Varying an antibody Fv against a Sinomonas helicase-associated domain

The target, a helicase-associated domain-containing protein from Sinomonas (possibly just one domain of it): MDEVMRQRMAREITGLPEPKQPEDQFARILHALADFHERHDRVPEWNAEEASESWLGAWLEAQRAAERSGTLPESRSRMIEEILGAHWA

The starting antibody Fv: VH: EVQLVESGGSVVQPGRALRLSCAASGITSKFDLIYWVRQAPGKGLEWLGYIVGGDGSAYYADSVKGRFTISRDNSKNTLYLQMNSLRIEDTAVYYCAKSGRLPRPVPDPLAVWGQGTTVTVSS VL: QSVLTQPRSVSGSPGQSVTISCTGTSSDVGGPVFVSWYQQHPGKAPKFMIYDDSYRPSGVPDRFSGSKSGNTASLIISGLQAEDEADYYCSSSSFFSPPVFGGGTQLTVL

Here is the predicted structure of the unmutated complex.
Amino acid sequence: MDEVMRQRMAREITGLPEPKQPEDQFARILHALADFHERHDRVPEWNAEEASESWLGAWLEAQRAAERSGTLPESRSRMIEEILGAHWA
Amino acid sequence: EVQLVESGGSVVQPGRALRLSCAASGITSKFDLIYWVRQAPGKGLEWLGYIVGGDGSAYYADSVKGRFTISRDNSKNTLYLQMNSLRIEDTAVYYCAKSGRLPRPVPDPLAVWGQGTTVTVSS
Amino acid sequence: QSVLTQPRSVSGSPGQSVTISCTGTSSDVGGPVFVSWYQQHPGKAPKFMIYDDSYRPSGVPDRFSGSKSGNTASLIISGLQAEDEADYYCSSSSFFSPPVFGGGTQLTVL
């Protein structure tokens, strides 16, 4: 089992939210998300075969959970919405 | 196709300031990350910092934090590296570099590089 | 944080294969680490050769290949040609950290 898949399973089993991320890390992940969306016209899937897509998909699922629970900062929510559109969560 | 062209390199004395420019041609995204990277003579590559295209937030390597500032002029599609309190060890070729549009969603693959501009700090 | 160790130099004859190694000292927490390789001829800007450990961007000859096992990435150049004489840099990054470059390897084609 690769490290990405192990981490994904641990988050799903434990239910723990993603650790709080510094703003520079968030910007780096947003870049990857924007590039993916522009290239593929879809969202990355957490169950993808590719490790990078799978990780990015799992990250997006964590953002969606945070948005639905009201714990995602408004500025971060707006940045994701600008990439994915109003119904991203 | 994005192309990057650096300019502003010159010979300066220690303690002085110098501003480098990185002109981008082609379409860029507000979510693009554009880096400054330098290479001292006979040495390897060192990333210095990057700027987020949209809001102009910049992040720096510890070696230059507090002395160098990265900024952006969206009306000219140009980035700047303001270098203050220059030291002899800042002598290098300075590149700007941008992550590319790739089929795989990876962080920071520096796919696009400028040709570089040379800064010499000498007495 | 991460230190990437490359041999200072490697050499090979035309037609042979060479391998340039890139060894890290730690792995990132919470995500995968991605390796890129850059070729740099004297007086020129670096050229993007390999990303995501093993993938070639458009226009890079298929005699260049990459792999990663454990903490070591490898750039493999088969069918060595005189024009391959250059410096080669590895770089690692993750979603949590900006790129770190290796010290570079000088490839000489004898």

The site was mostly helical, taking in Glu23 to His40, Glu50 to Leu56, and a patch around Glu82 and Ile83. Antibody residues are marked HC or LC for the heavy or light chain and numbered sequentially along each, while unmarked residues are the target's. No binding was measured, and every structure and effect here is a prediction.

Relative to the starting design, HC S99V + LC F96K + LC P98R strengthened the predicted association. In CDR-H3, HC Val99 still rested on His31 but lacked the serine's hydrogen bond. In CDR-L3, LC Lys96 kept the backbone bond to Gln25 and the contact with Trp55, while LC Arg98 formed a salt bridge with Asp24 where proline had only grazed Arg28. The gain could not be assigned to one replacement, and all three were carried forward.

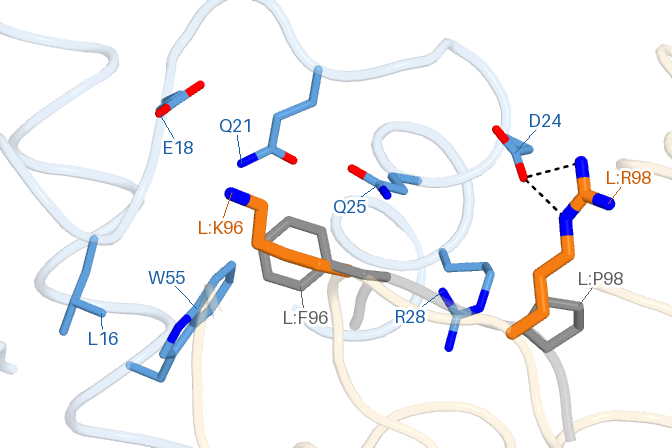
LC F96K and LC P98R near Asp24, Gln25, Arg28 and Trp55, with old side chains gray, new ones orange and target residues blue. Here and below, any dashes link polar atoms that lie close in one sampled model; the text goes by what most predictions agree on, which may be fewer bonds.

Under HC D32E + HC L102F + HC P105L + LC F95L, predicted affinity went down. No reliable pose emerged, so the new contacts were unknown. HC Pro105 had lain against Phe36 and Leu56, LC Phe95 against Ile29, Ala32, Trp55 and Leu56, and the HC Leu102 backbone had bonded to Asp35 and Arg39. Disturbing any of these could have hurt.

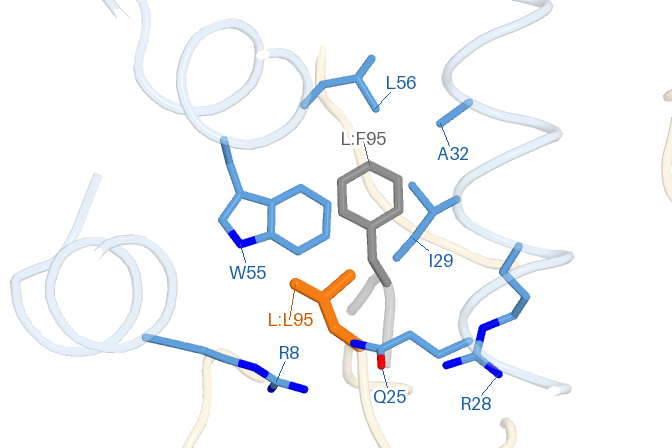
LC F95L among Ile29, Ala32, Trp55 and Leu56.

For HC Y59N + LC P32L + LC F95Q + LC R98A, the affinity prediction fell sharply, and the complex could not be modelled with confidence. Polar glutamine seemed ill suited to the greasy patch under LC Phe95. But the variant also removed the HC Tyr59 ring from Glu23 and Asp24, LC Pro32 from Ala51 and Trp55, and the LC Arg98 salt bridge.

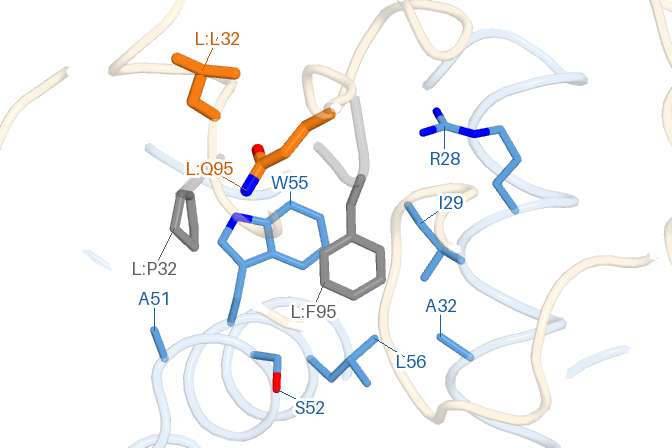
LC F95Q and LC P32L laid onto the earlier pose, near Ile29, Ala51 and Trp55.

The HC F31R + LC D52T + LC F95Y variant was set against the best design so far, and its predicted binding was far inferior, with no trustworthy pose. HC Phe31, in CDR-H1, had covered Leu30, Ala34 and Ile83, an unpromising home for a charge. Tyrosine added a hydroxyl at another hydrophobic contact, whereas LC Asp52 had only brushed Ser52.

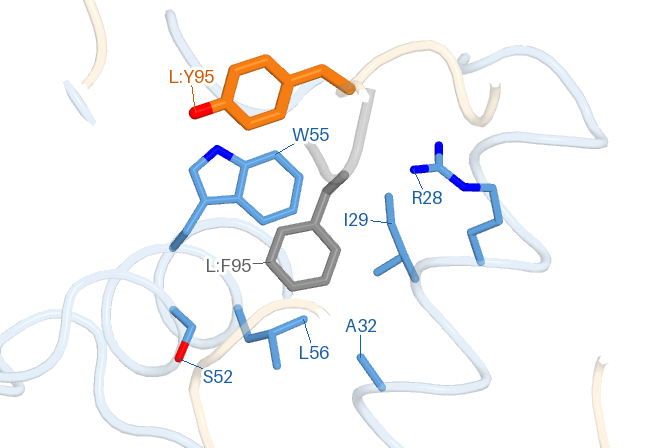
LC F95Y laid onto the earlier pose, beside Ile29, Ala32 and Trp55.

With LC R98N, predicted binding persisted about unchanged. Asparagine lost the salt bridge to Asp24 and merely skimmed Arg28. That bridge therefore seemed to be worth little, as is common for charge pairs exposed to water. LC Arg98 stayed in the design.

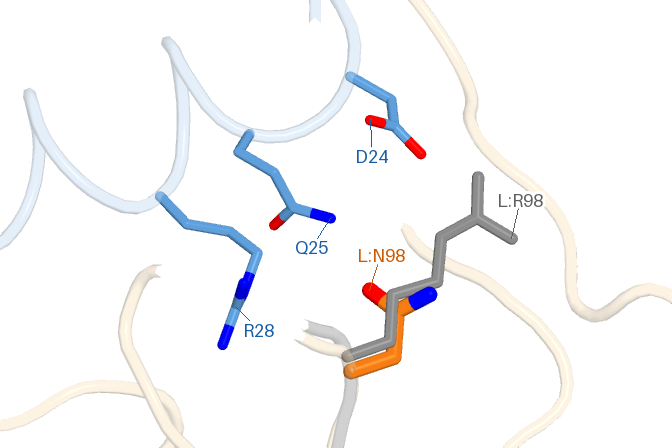
LC R98N near Asp24, Gln25 and Arg28.

Once HC Y59L + LC F95L was made, the modelled interaction was severely undermined and the pose became uncertain. Both replacements traded a flat ring for a smaller branched side chain, one beside Glu23 and Asp24 and the other beside Ile29 and Trp55. Hydrophobicity alone was apparently not enough in at least one place.

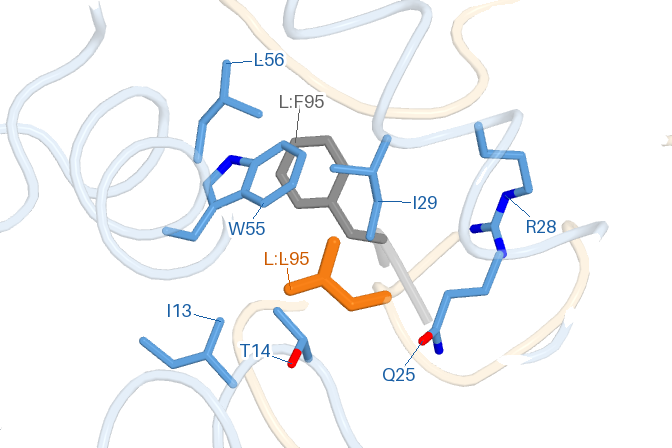
LC F95L with Arg28, Ile29, Trp55 and Leu56.

Relative to the best design so far, HC D108E + LC G30L + LC G31R + LC K96R greatly weakened the predicted association, leaving no dependable pose. Glutamate lengthened the side chain that had paired with Arg28, and arginine enlarged the one on Trp55. The two CDR-L1 glycines had made little contact, but bulky substitutes may have distorted their loop.

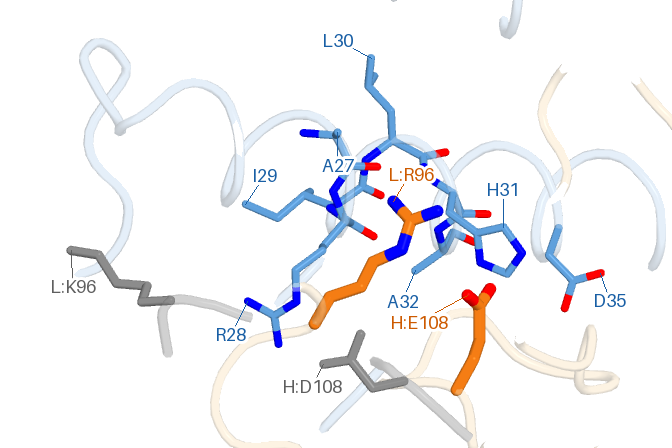
LC K96R and HC D108E laid onto the earlier pose, near Arg28, His31 and Ala32.

Under HC R101P, predicted affinity went up. The arginine had made salt bridges with Asp35 and Glu38 and a backbone bond to Arg39, but had also held its charge close to that of Arg39. Proline hardly reached Asp35 or Arg39, yet HC Phe31 gained contact with Glu82 and HC Val99 a backbone bond to His31. Relieved repulsion or a stiffer CDR-H3 may have outweighed the lost bridges, and the proline was kept.

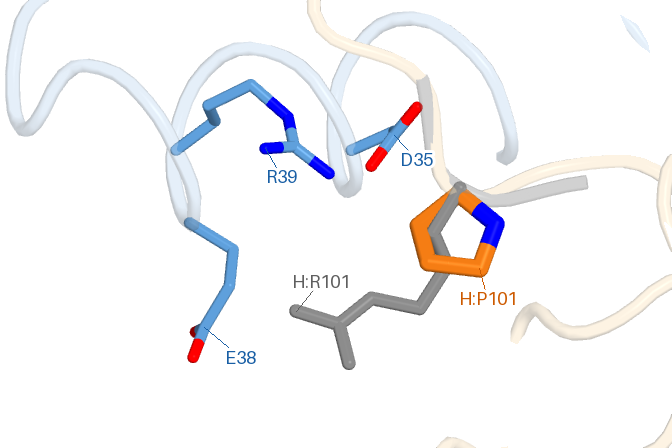
HC R101P beside Asp35, Glu38 and Arg39.

For LC D53V, the affinity prediction dropped steeply. Neither side chain at this CDR-L2 position touched the target steadily. Elsewhere, HC Val52 picked up Ala27, while HC Lys30 lost its packing on Glu82 and HC Val99 its bond to His31. These distant shifts did not readily explain so large a loss.

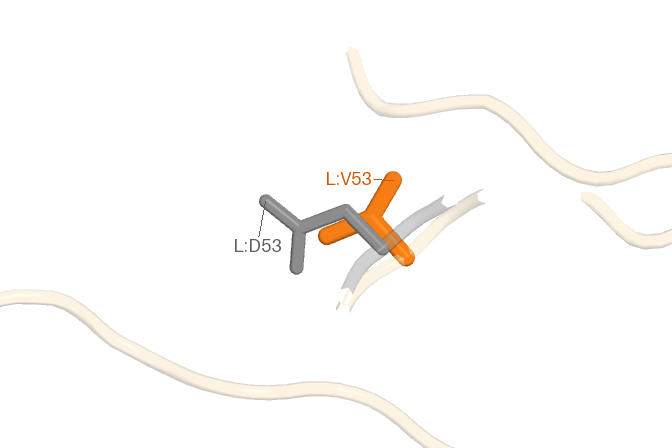
LC D53V, with no target residue close enough to draw.

The LC F95I variant was compared with the best design so far, and its computed binding was far inferior. No convincing pose was found. Here the loss could be pinned on one position. LC Phe95 had spanned Ile29, Ala32, Ser52, Trp55 and Leu56, with its backbone bonded to Arg28, and compact, branched isoleucine probably could not fill the space of that ring.

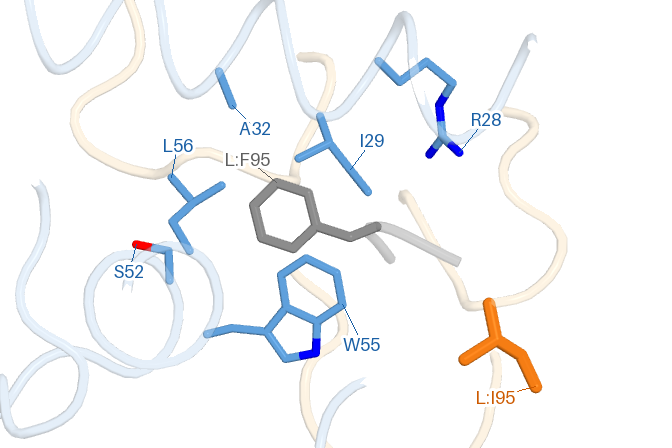
LC F95I laid onto the earlier pose, among Ile29, Ala32, Trp55 and Leu56.

With HC D32L + HC V99Y + LC D52T, predicted binding deteriorated badly, and the antibody could not be placed reliably. The aspartates had been marginal contacts of His31 and Ser52, while HC Val99 had sat directly against His31. Tyrosine may have crowded that spot, though losing either aspartate could also have unsettled a loop.

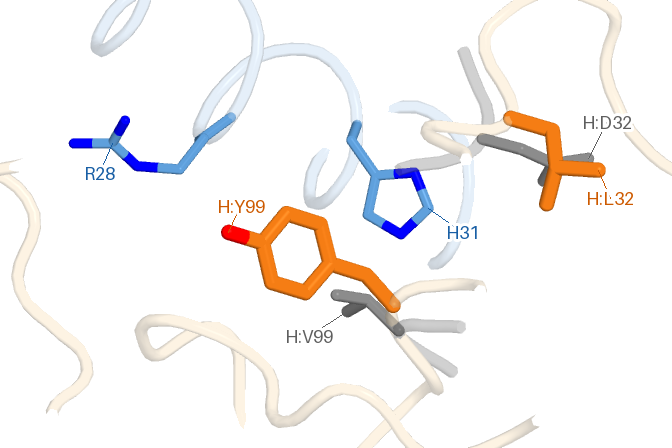
HC V99Y and HC D32L near Arg28 and His31.

Once HC G53V + HC D55S + HC P103E + HC V106T was made, the modelled interaction was strengthened. HC Pro103 had leaned on Arg39, and the glutamate instead made a backbone bond to His40, with a charge that plausibly suited the nearby arginine. Position HC 106 still only skimmed Ser52, and the two CDR-H2 positions stayed clear of the target. The contacts gained with HC R101P, to Glu82 and His31, lapsed. All four replacements were retained, their separate shares unknown.

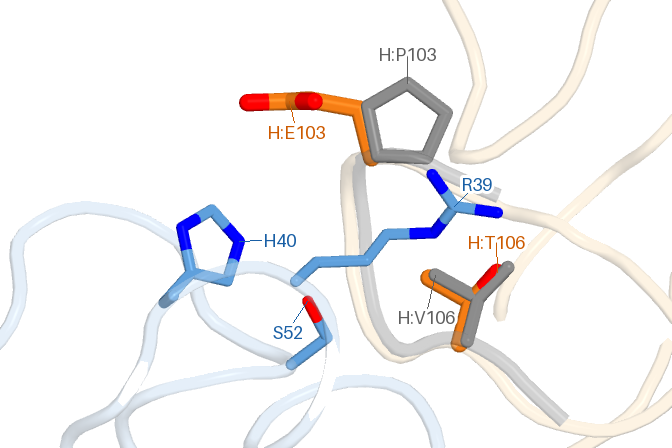
HC P103E and HC V106T with Arg39, His40 and Ser52.

Relative to the best design so far, HC P109A + LC P99L strengthened the predicted association. Neither position made steady contact before or after, but HC Val99 recovered its backbone bond to His31. Removing the prolines may have let the CDR3 loops settle better, and both replacements went forward.

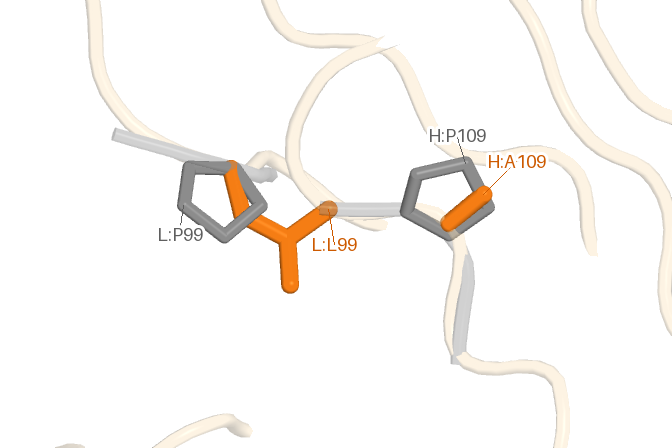
LC P99L and HC P109A, with no target residue near enough to show.

Under HC P101R + LC P32L, predicted affinity held about steady. The restored arginine bridged to Glu38 and bonded to Arg39 through the backbone, and leucine took over the proline's contacts with Ala51 and Trp55. Backbone bonds to His31 and His40 were lost, as was the LC Phe34 contact with Ala51. Gains and losses may have cancelled, and neither replacement was adopted.

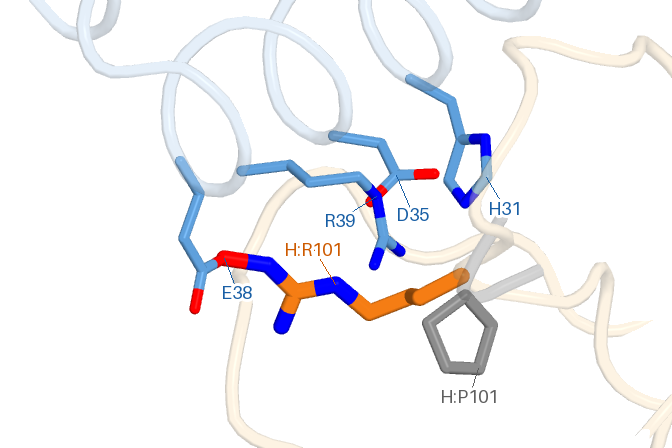
HC P101R near Asp35, Glu38 and Arg39.

For HC Y50I + HC Y59L + LC S93D, the affinity prediction fell sharply, without a credible pose. HC Tyr50 had pressed against Arg28, LC Ser93 had hydrogen-bonded to it, and HC Tyr59 had covered Glu23 and Asp24. Aspartate might have been expected to suit Arg28, but any such benefit did not rescue a variant missing both CDR-H2 rings.

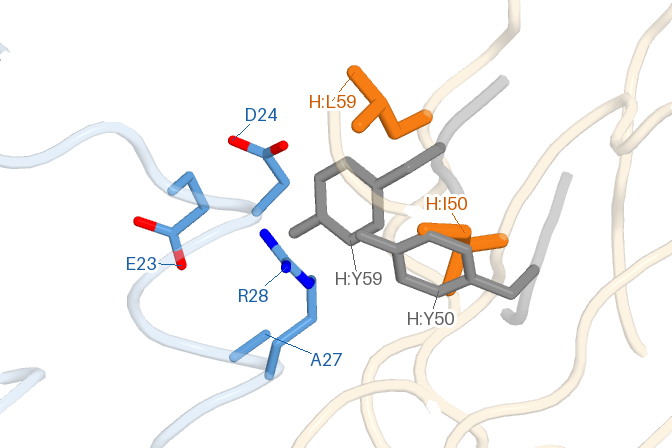
HC Y59L and HC Y50I with Glu23, Asp24, Ala27 and Arg28.

The LC F95I + LC K96T variant was set against the best design so far, and its predicted binding was far inferior. Isoleucine still touched Ile29 and Trp55, but left Ala32 for Ile13, and its backbone bonded to Gln25 instead of Arg28. Threonine lost the lysine's hold on Trp55 and only grazed Leu16 and Gln25. New Trp55 contacts from HC Pro105 and LC Phe34 did not make up for what looked like a displaced CDR-L3.

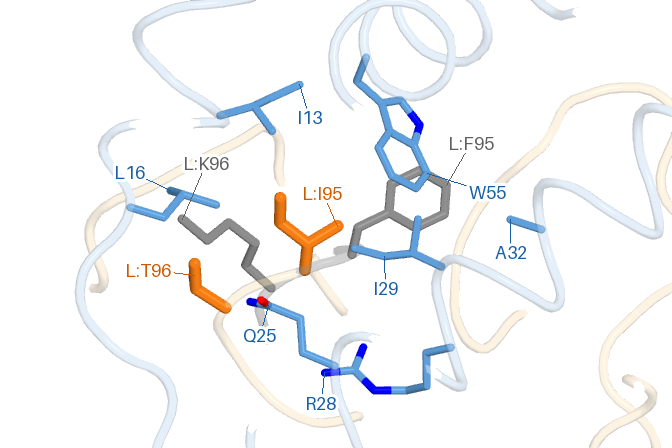
LC F95I and LC K96T near Ile13, Gln25, Ile29 and Trp55.

With HC R104T + LC F95Y, predicted binding deteriorated severely, and no pose could be trusted. Short, neutral threonine replaced the arginine that had lain against Glu50, and tyrosine again brought a hydroxyl to the patch around Ile29. Both variants with this tyrosine fared poorly, although neither tested it alone.

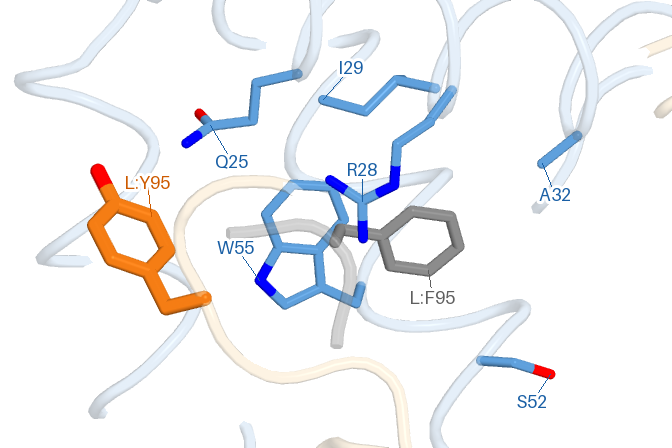
LC F95Y laid onto the earlier pose, near Ile29, Ala32 and Trp55.

The best design overall carried HC G53V + HC D55S + HC S99V + HC R101P + HC P103E + HC V106T + HC P109A + LC F96K + LC P98R + LC P99L. It was predicted to bind far better than the start, with a confidently modelled interface.

Its sequence: VH: EVQLVESGGSVVQPGRALRLSCAASGITSKFDLIYWVRQAPGKGLEWLGYIVVGSGSAYYADSVKGRFTISRDNSKNTLYLQMNSLRIEDTAVYYCAKVGPLERPTPDALAVWGQGTTVTVSS VL: QSVLTQPRSVSGSPGQSVTISCTGTSSDVGGPVFVSWYQQHPGKAPKFMIYDDSYRPSGVPDRFSGSKSGNTASLIISGLQAEDEADYYCSSSSFKSRLVFGGGTQLTVL

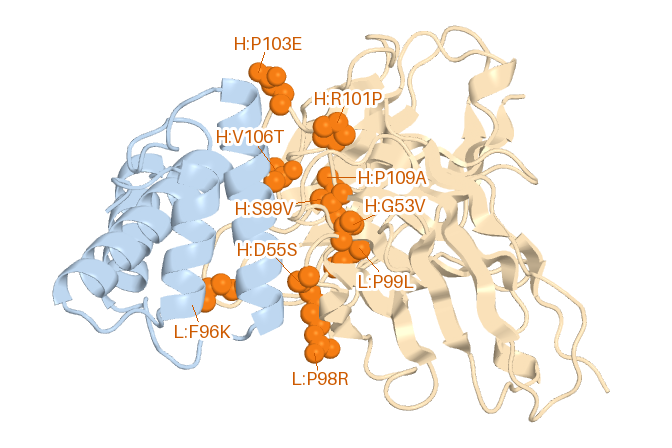
The whole final complex, with the target pale blue, the antibody pale orange and side chains that differ from the start as orange spheres.

The predictions favored, most clearly, phenylalanine at LC 95 against Ile29, Ala32 and Trp55. Every variant that replaced it fared worse, though only isoleucine was tested alone. The favored design also kept hydrophobic HC Phe31 on Leu30, Ala34 and Ile83, compact HC Pro105 on Phe36 and Leu56, and HC Val99 on His31. It surrounded Arg28 with the ring of HC Tyr50, the charge of HC Asp108 and hydrogen bonds from CDR-L3, and laid HC Tyr59 over Glu23 and Asp24. Evidence for these positions came only from combined replacements.

Extra salt bridges were not reliably rewarded, since the one at LC 98 was dispensable and proline served at least as well as arginine at HC 101. The predictions argued against shrinking the aromatic contacts, adding polar groups to the hydrophobic patches, or assuming that a residue away from the target, such as LC Asp53, was free to change.